Minibinder design against mosquito glutaredoxin

The target was glutaredoxin from Culicidae, or possibly one domain of it.

Target sequence: MPVASSSPSGDGGAANLEERLKALINRSKVMIFMKGDRNTPRCGFSKQLIAIINDTGVAYDTFDILTDEAVRQGLKTFSNWPTYPQVYVNGELIGGLDIIKELLEGGELKETLNP

Starting binder sequence: QSALVRRLQQLHRRIWQRFKPELQRIRRIVMSRFSEIASPEQLREIENKLDDKPQFILSQEFRKEWRQLQQQQ

Backbone model:
């Protein structure tokens, strides 16, 4: 048998965080991780992104990464994406503000957000 | 995902890898300098502002390189 049979009590560390990240990512068809919330963005990049998304009319939910450091750092590793905001559609990362802007300019944004 | 989204992501990640060492070095220097004099709340505010710097640089380089790639196609 492997060494000690008991795990630390409480939550499990990385495995619990990964499951939580998956649940958050899938909380809405379009899910946005940002600084602040959709009514009160806390950085200029998040503010610009939300303005663009609002103009599309698609439904979305947000998570304020300033409220949870484990999510803030863990999602960067989980998605291999180093910055915020981050946009997910059906659980798959699209990208941040730079990619959303290019999709808007190319006329592909609304279709990308509502496949 | 569309091929366009994948190409844009790939470009963003490539640019990040190029600037990551310098950006992380700057972050360490600033945080070290303030660690002896700033409160925990002040350090968090400084760290939040430092997180915005990569986005600014990445955004400018991303648009520049994407335009160049589109012109060459």
């Amino acid at each position: 048998m492997p060494v000690a049979s008991s795990s630390p009590s409480g939550d499990g560390g990385a495995a619990n965080l990964e499951e939580r990240l998956k649940a958050l990512i899938n909380r809405s068809k379009v899910m946005i991780f940002m600084k602040g919330d959709r009514n009160t963005p806390r950085c200029g990049f998040s503010k610009q992104l939300i303005a663009i998304i609002n103009d599309t009319g698609v439904a979305y939910d947000t998570f304020d990464i300033l409220t949870d450091e484990a999510v803030r750092q863990g999602l960067k590793t989980f998605s291999n994406w180093p910055t915020y905001p981050q946009v997910y559609v059906n659980g798959e990362l699209i990208g941040g503000l730079d990619i959303i802007k290019e999709l808007l300019e190319g006329g592909e944004l609304k279709e990308t957000l509502n496949p | 995902q569309s091929a366009l989204v994948r190409r844009l992501q790939q470009l963003h990640r490539r640019i990040w890898q190029r600037f990551k060492p310098e950006l992380q070095r700057i972050r360490r220097i600033v945080m070290s300098r303030f660690s002896e004099i700033a409160s925990p709340e002040q350090l968090r505010e400084i760290e939040n502002k430092l997180d915005d710097k990569p986005q600014f640089i990445l955004s400018q380089e991303f648009r520049k390189e994407w335009r160049q790639l589109q012109q060459q196609q």

All structures and outcomes here came from a structural model and remain predictions, unverified by measurement.

Trial 1 made the substitution F62L in the binder's second helix, where Phe62 lay against the target's Asp98, Ile99 and Glu102. The predicted change in binding was an increase, and this variant became the reference, the design on which further trials were built. Leu62 kept Asp98 and Ile99 but let go of Glu102. Binder Arg67 formed salt bridges with target Glu102 and Glu105, while binder Trp66 lost its hydrogen bond to Glu102 and binder Arg44 its salt bridge to target Glu69. The smaller leucine probably fitted better against this target helix.

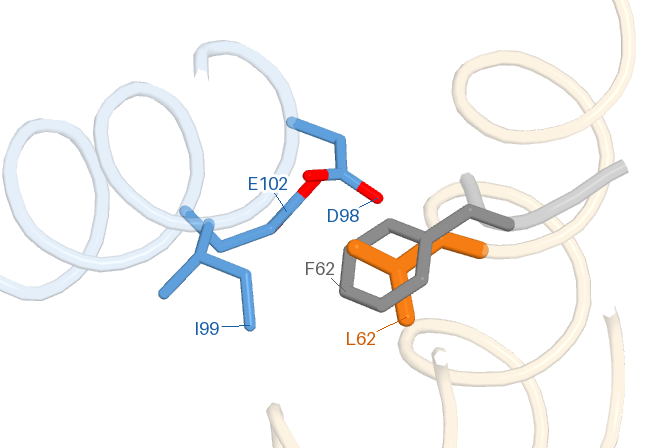
F62L beside target Asp98, Ile99 and Glu102, with the old side chain gray, the new one orange and target residues blue. Each close-up shows one of several predicted models, with close polar atoms joined by dashes; the text follows the consensus of the predictions, so the two can differ.

Trial 2 combined L8M with L62F. Leu8, in the binder's first helix, rested on target Ile99, Glu102 and Leu103, and Leu62 on Asp98 and Ile99. The pair was predicted to underperform the reference by a wide margin. The variant could not be placed reliably on the target. Both side chains had faced Ile99, so crowding there was possible, but this trial could not separate their effects.

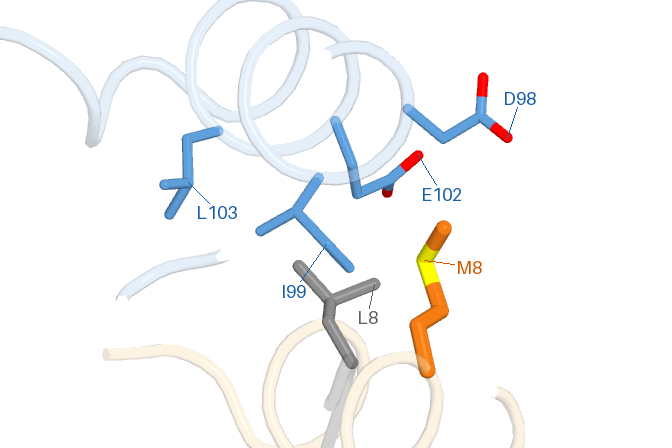
L8M with target Asp98, Ile99, Glu102 and Leu103.

Trial 3 paired Q55N with K64P in the second helix. Gln55 touched target Phe45 and Thr83 and hydrogen-bonded to the latter, while Lys64 had no lasting target contact. Introducing both left the predicted affinity about unchanged, and neither was kept. Asn55 still touched Phe45 and Thr83 but bonded to the backbone of target Tyr84, and binder Arg63 came against Glu102. Pro64 made no steady contact. Proline usually strains a helix, so a cost there could have masked a gain at position 55.

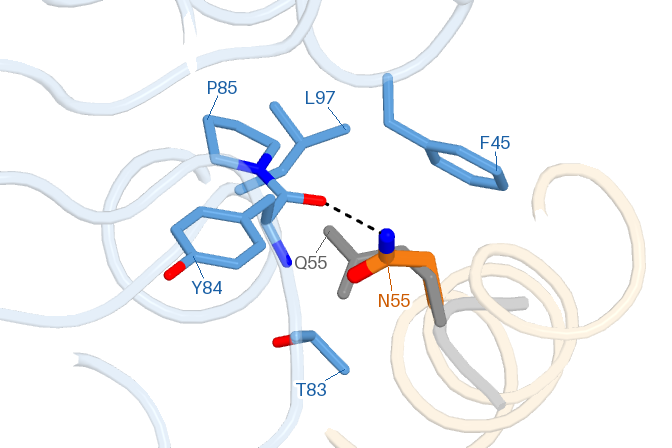
Q55N with target Phe45, Thr83, Tyr84, Pro85 and Leu97.

Trial 4 introduced L8E and E47L. Leu8 covered target Ile99, Glu102 and Leu103, and Glu47, in the second helix, sat near the like charge of target Glu69. The variant was likely a much poorer binder than the reference, and no dependable binding arrangement emerged. A carboxylate facing hydrophobic side chains and another glutamate plausibly outweighed any relief of repulsion at position 47, though neither substitution was tested alone.

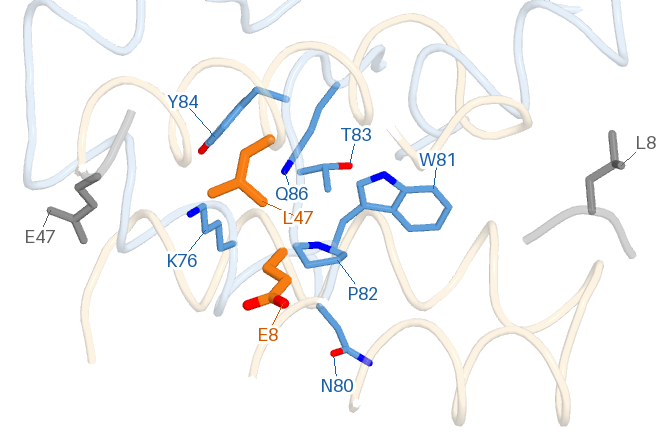
L8E and E47L, laid onto the earlier design's pose, with target Lys76, Asn80, Trp81, Pro82, Thr83, Tyr84 and Gln86.

Trial 5 combined Q17E with Q55N. Gln17, in the first helix, had no steady target contact, and Gln55 met target Phe45 and Thr83. Interaction with the target was predicted to be favoured, and both substitutions passed into the reference. Asn55 again exchanged the Thr83 hydrogen bond for one to the Tyr84 backbone, and binder Asp52 gained contact with target Cys43. Glu17 stayed off the interface. The shorter amide may have seated the second helix more closely, but Q55N had brought no gain alongside K64P, so the credit belonged to the pair.

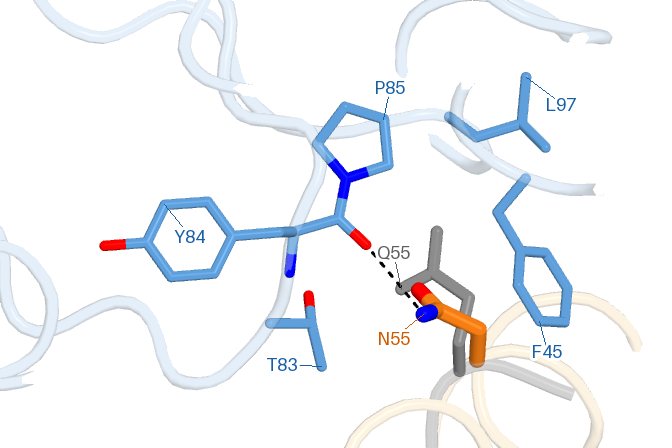
Q55N among target Phe45, Thr83, Tyr84, Pro85 and Leu97.

Trial 6 made L8S and R13S in the first helix. Leu8 lay on target Ile99, Glu102 and Leu103, while Arg13 lay against Trp81 and hydrogen-bonded to the Asn80 backbone. The computed change in binding was a large decrease. The binder shifted, with Ser8 bonding to the backbone of target Ile94 and Ser13 only grazing Asn80. Binder Trp16, Leu58 and Ser59 found new contacts, but Gln1 lost its bond to target Leu93, and Leu4 and Val5 left target Leu103. The serines were probably too small to hold the helix in place.

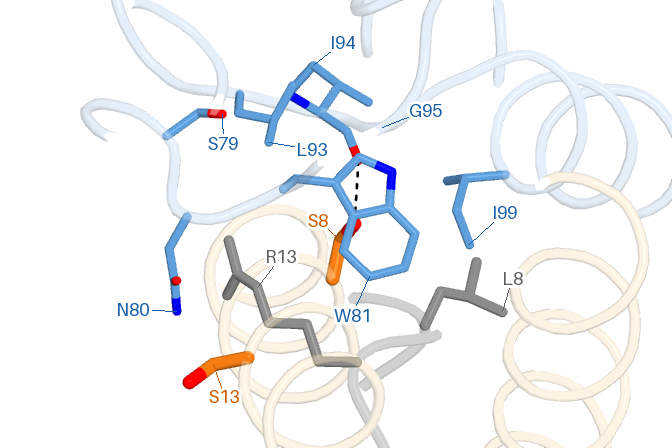
L8S and R13S with target Ser79, Asn80, Trp81, Leu93, Ile94, Gly95 and Ile99.

Trial 7 tested L62F alone, replacing the leucine that touched target Asp98 and Ile99. It was predicted to fall far short of the reference. Phe62 met Asp98 and Glu102 but not Ile99, and binder Trp66 regained its bond to Glu102. Further along the helix, binder Asp51 lost its salt bridge to target Lys35, and binder Asp52 left Cys43 and Phe45. The bulky ring seemed to disturb the seating of the whole helix, in agreement with trial 1.

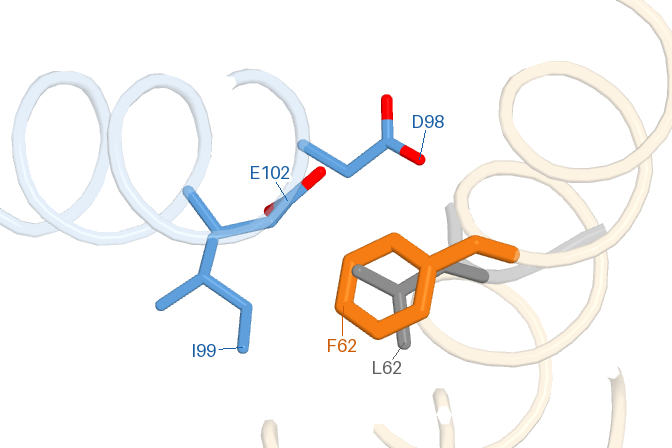
L62F with target Asp98, Ile99 and Glu102.

Trial 8 made L8I, where Leu8 contacted target Ile99, Glu102 and Leu103. Introducing isoleucine sharply decreased the predicted affinity. Ile8 no longer reached Leu103, binder Gln9 and Leu62 both lost Ile99, and binder Asp52 lost Cys43. Isoleucine is as hydrophobic as leucine but branches closer to the backbone, so shape was the likely problem.

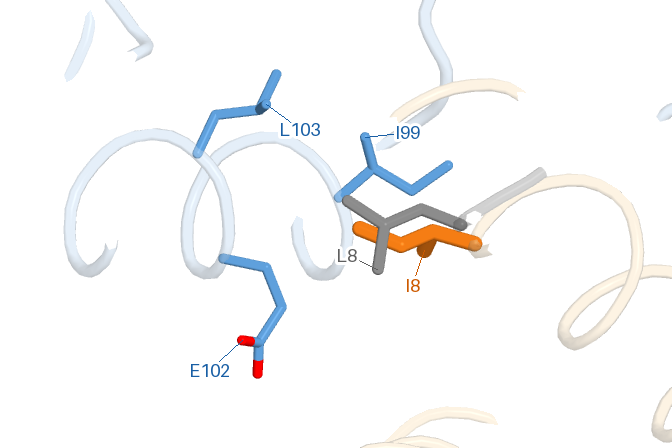
L8I with target Ile99, Glu102 and Leu103.

Trial 9 combined Q1P with L62F. Gln1, at the binder's N-terminus, touched target Glu92 and hydrogen-bonded to the Leu93 backbone, and Leu62 touched Asp98 and Ile99. The result was likely a poorer binder than the reference. Pro1 merely brushed Glu92, and Phe62 brought the same losses at Ile99, Lys35, Cys43 and Phe45 as in trial 7. Binder Ser59 reached Phe45 and Trp66 bonded to Glu102, while binder Glu47 neared the like-charged Glu69. Phe62 probably accounted for the decline, though the contacts did not explain why it was milder than with L62F alone.

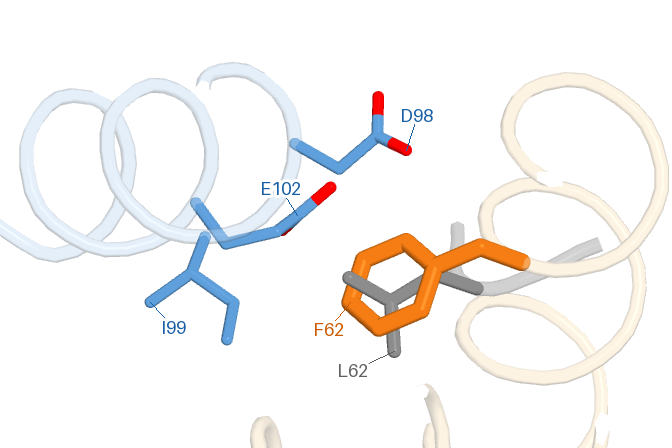
L62F beside target Asp98, Ile99 and Glu102.

Trial 10 made R27K at a first-helix position with no steady target contact. Interaction with the target was expected to be essentially unaffected, and the reference stood. Lys27 also stayed clear of the target, as suited a conservative exchange away from the interface. The salt bridge from binder Asp51 to target Lys35 disappeared, which suggested that it was dispensable by itself.

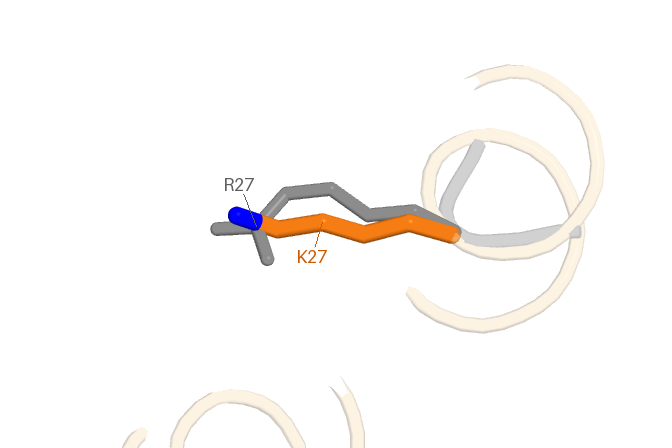
R27K, with no target residue close enough to be drawn.

Trial 11 made V5E in the first helix, where Val5 sat against target Ile94 and Leu103. The modelled change in binding was a decrease. Glu5 kept only Ile94. Binder Gln1 lost its bond to Leu93, and Gln9 left Trp81 and Ile99 while gaining Ile94. A new hydrogen bond from binder Ser2 to target Glu108 did not compensate. A charged side chain was probably a poor cover for this hydrophobic surface.

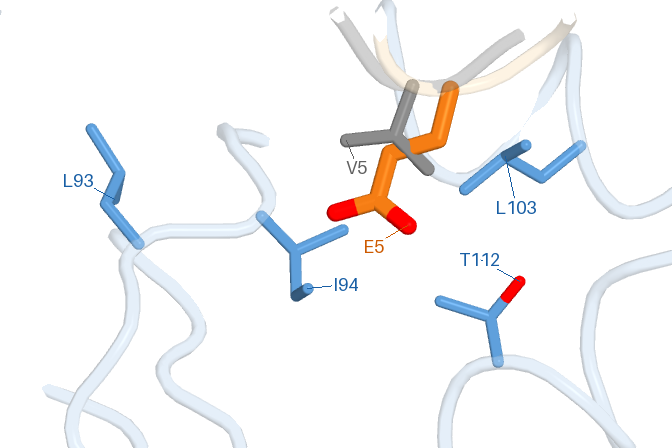
V5E with target Leu93, Ile94, Leu103 and Thr112.

Trial 12 paired H12R with P21D in the first helix. His12 leaned on target Trp81 and hydrogen-bonded to Asp98, while Pro21 made no lasting contact. The pair was predicted to roughly match the reference and was not kept. Arg12 retained Trp81, formed a salt bridge with Asp98 and hydrogen-bonded to Thr83, and Asp21 stayed off the target. Binder Ser59 gained Asp98, while Gln9 lost Ile99. Arginine appeared able to fill histidine's role, but its added bonds brought no net gain in this pairing.

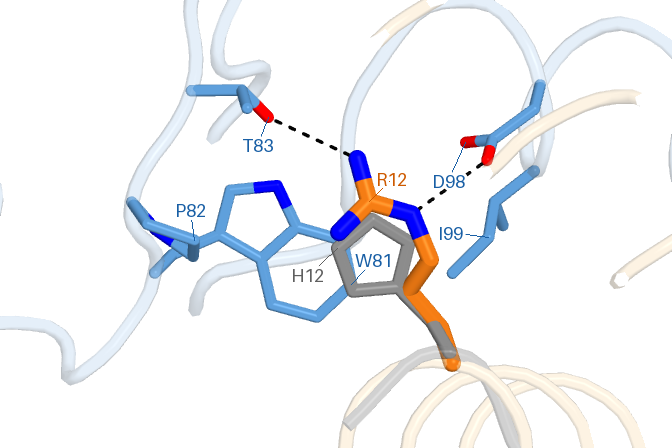
H12R with target Trp81, Pro82, Thr83, Asp98 and Ile99.

Trial 13 tested L8M alone, at the leucine facing target Ile99, Glu102 and Leu103. Introducing methionine left the computed affinity about the same, and Leu8 was retained. Met8 preserved those contacts, although binder Leu4 lost Leu103. Its flexible, unbranched chain could apparently reach across the patch where isoleucine could not.

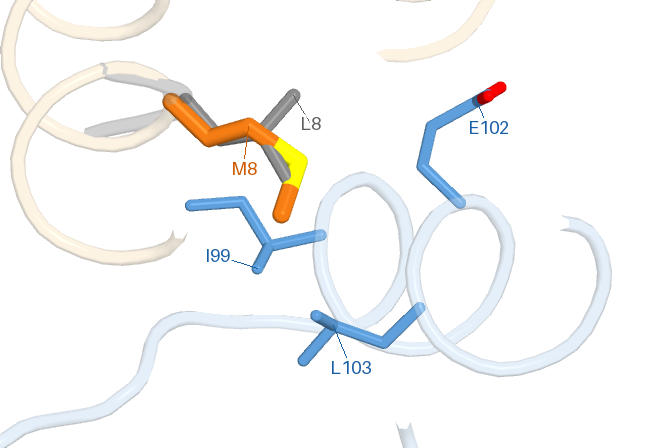
L8M with target Ile99, Glu102 and Leu103.

Trial 14 introduced W16F and D52W. Trp16, in the first helix, rested on target Pro82. Asp52, in the second, formed a salt bridge with Lys35 and touched Cys43 and Phe45. The variant was likely a far weaker binder than the reference. Phe16 kept Pro82, but Trp52 kept only Phe45. Binder Arg13 lost its bond to Asn80 and Gln9 lost Ile99, while Asn55 gained a bond to Thr83. Replacing a small acid beside a lysine with a bulky ring was the more obvious suspect, though W16F may have contributed.

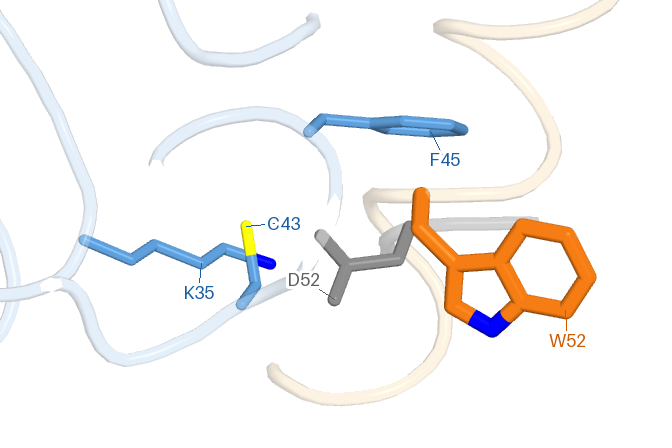
D52W with target Lys35, Cys43 and Phe45.

Trial 15 applied L8M and L62F to the current reference, in which both leucines touched target Ile99, with Leu8 also on Glu102 and Leu103 and Leu62 on Asp98. Interaction was predicted to be strongly disfavoured, and as in trial 2 the binder found no reliable placement. Since L8M alone had been neutral and L62F alone very costly, the phenylalanine was probably the main cause.

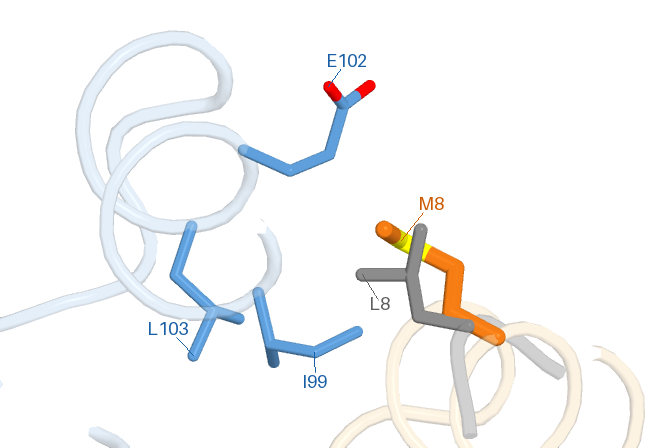
L8M beside target Ile99, Glu102 and Leu103.

Trial 16 made L4K near the start of the first helix, where Leu4 touched target Leu103 and Glu108. The predicted change in binding was negligible, and the substitution was not kept. Lys4 gave up Leu103 but lay along Glu108 and formed a salt bridge with it. At this edge of the hydrophobic patch, a charge pair seemed a fair exchange for nonpolar contact.

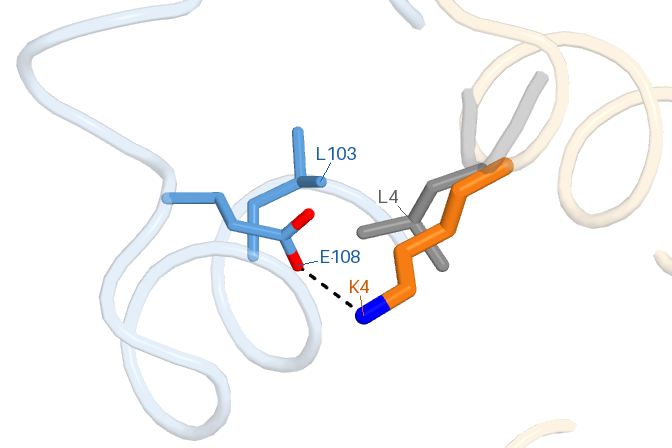
L4K with target Leu103 and Glu108.

Trial 17 combined H12E with N48K. His12 touched target Trp81 and bonded to Asp98. Asn48, in the second helix, hydrogen-bonded to target Arg72 and, through backbone, to Lys35. The pair was predicted to perform far below the reference, and its position on the target was left uncertain. Each substitution would have brought like charges together, Glu12 near Asp98 and Lys48 near Lys35 and Arg72, so either could have been responsible.

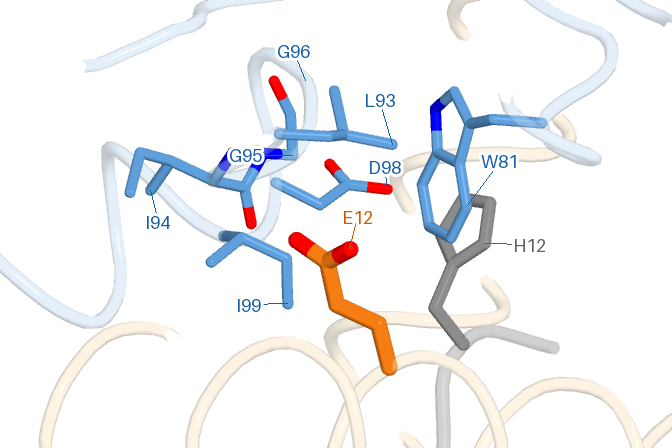
H12E with target Trp81, Leu93, Ile94, Gly95, Gly96, Asp98 and Ile99.

The best design overall was the reference from trial 5, carrying Q17E, Q55N and F62L. It was predicted to bind better than the starting design, and its interface was modelled with confidence.

Final binder sequence: QSALVRRLQQLHRRIWERFKPELQRIRRIVMSRFSEIASPEQLREIENKLDDKPNFILSQELRKEWRQLQQQQ

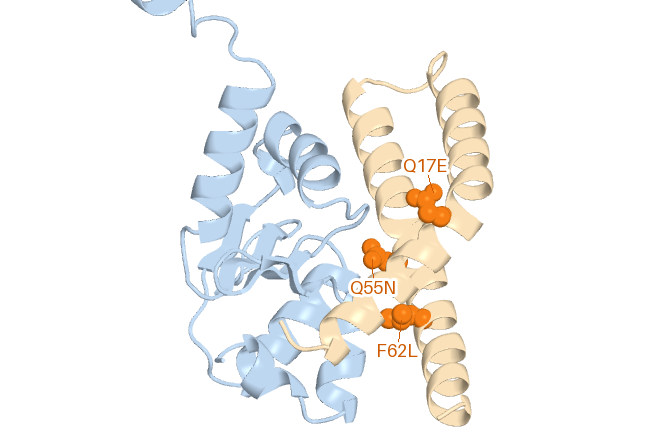
The whole final complex, with the target pale blue, the binder pale orange and the side chains that differ from the start as orange spheres.

The predictions favoured well-fitted aliphatic side chains on the target's Ile94, Ile99 and Leu103. That meant valine rather than glutamate at binder position 5, leucine or methionine rather than isoleucine at 8, and leucine rather than phenylalanine at 62. Position 4 accepted either leucine or a lysine paired with target Glu108.

Around this core, the predictions favoured complementary polar groups. Binder position 12 suited histidine, or apparently arginine, against target Trp81 and Asp98, with binder Arg13 and Trp16 covering the Asn80 to Pro82 loop. Binder Asn48, Asp51 and Asp52 faced the basic patch of target Lys35, Arg72 and Lys76, Asn55 bonded to the target's Tyr84 backbone, and Arg63 and Arg67 met the acidic patch of target Glu102 and Glu105. The clearest things to avoid were an aromatic ring at 62, early branching at 8 and an acid at 5. Evidence from paired substitutions also argued against small or charged residues at 8, serine at 13, bulk at 52, and charges at 12 or 48 that matched those of the facing target residues.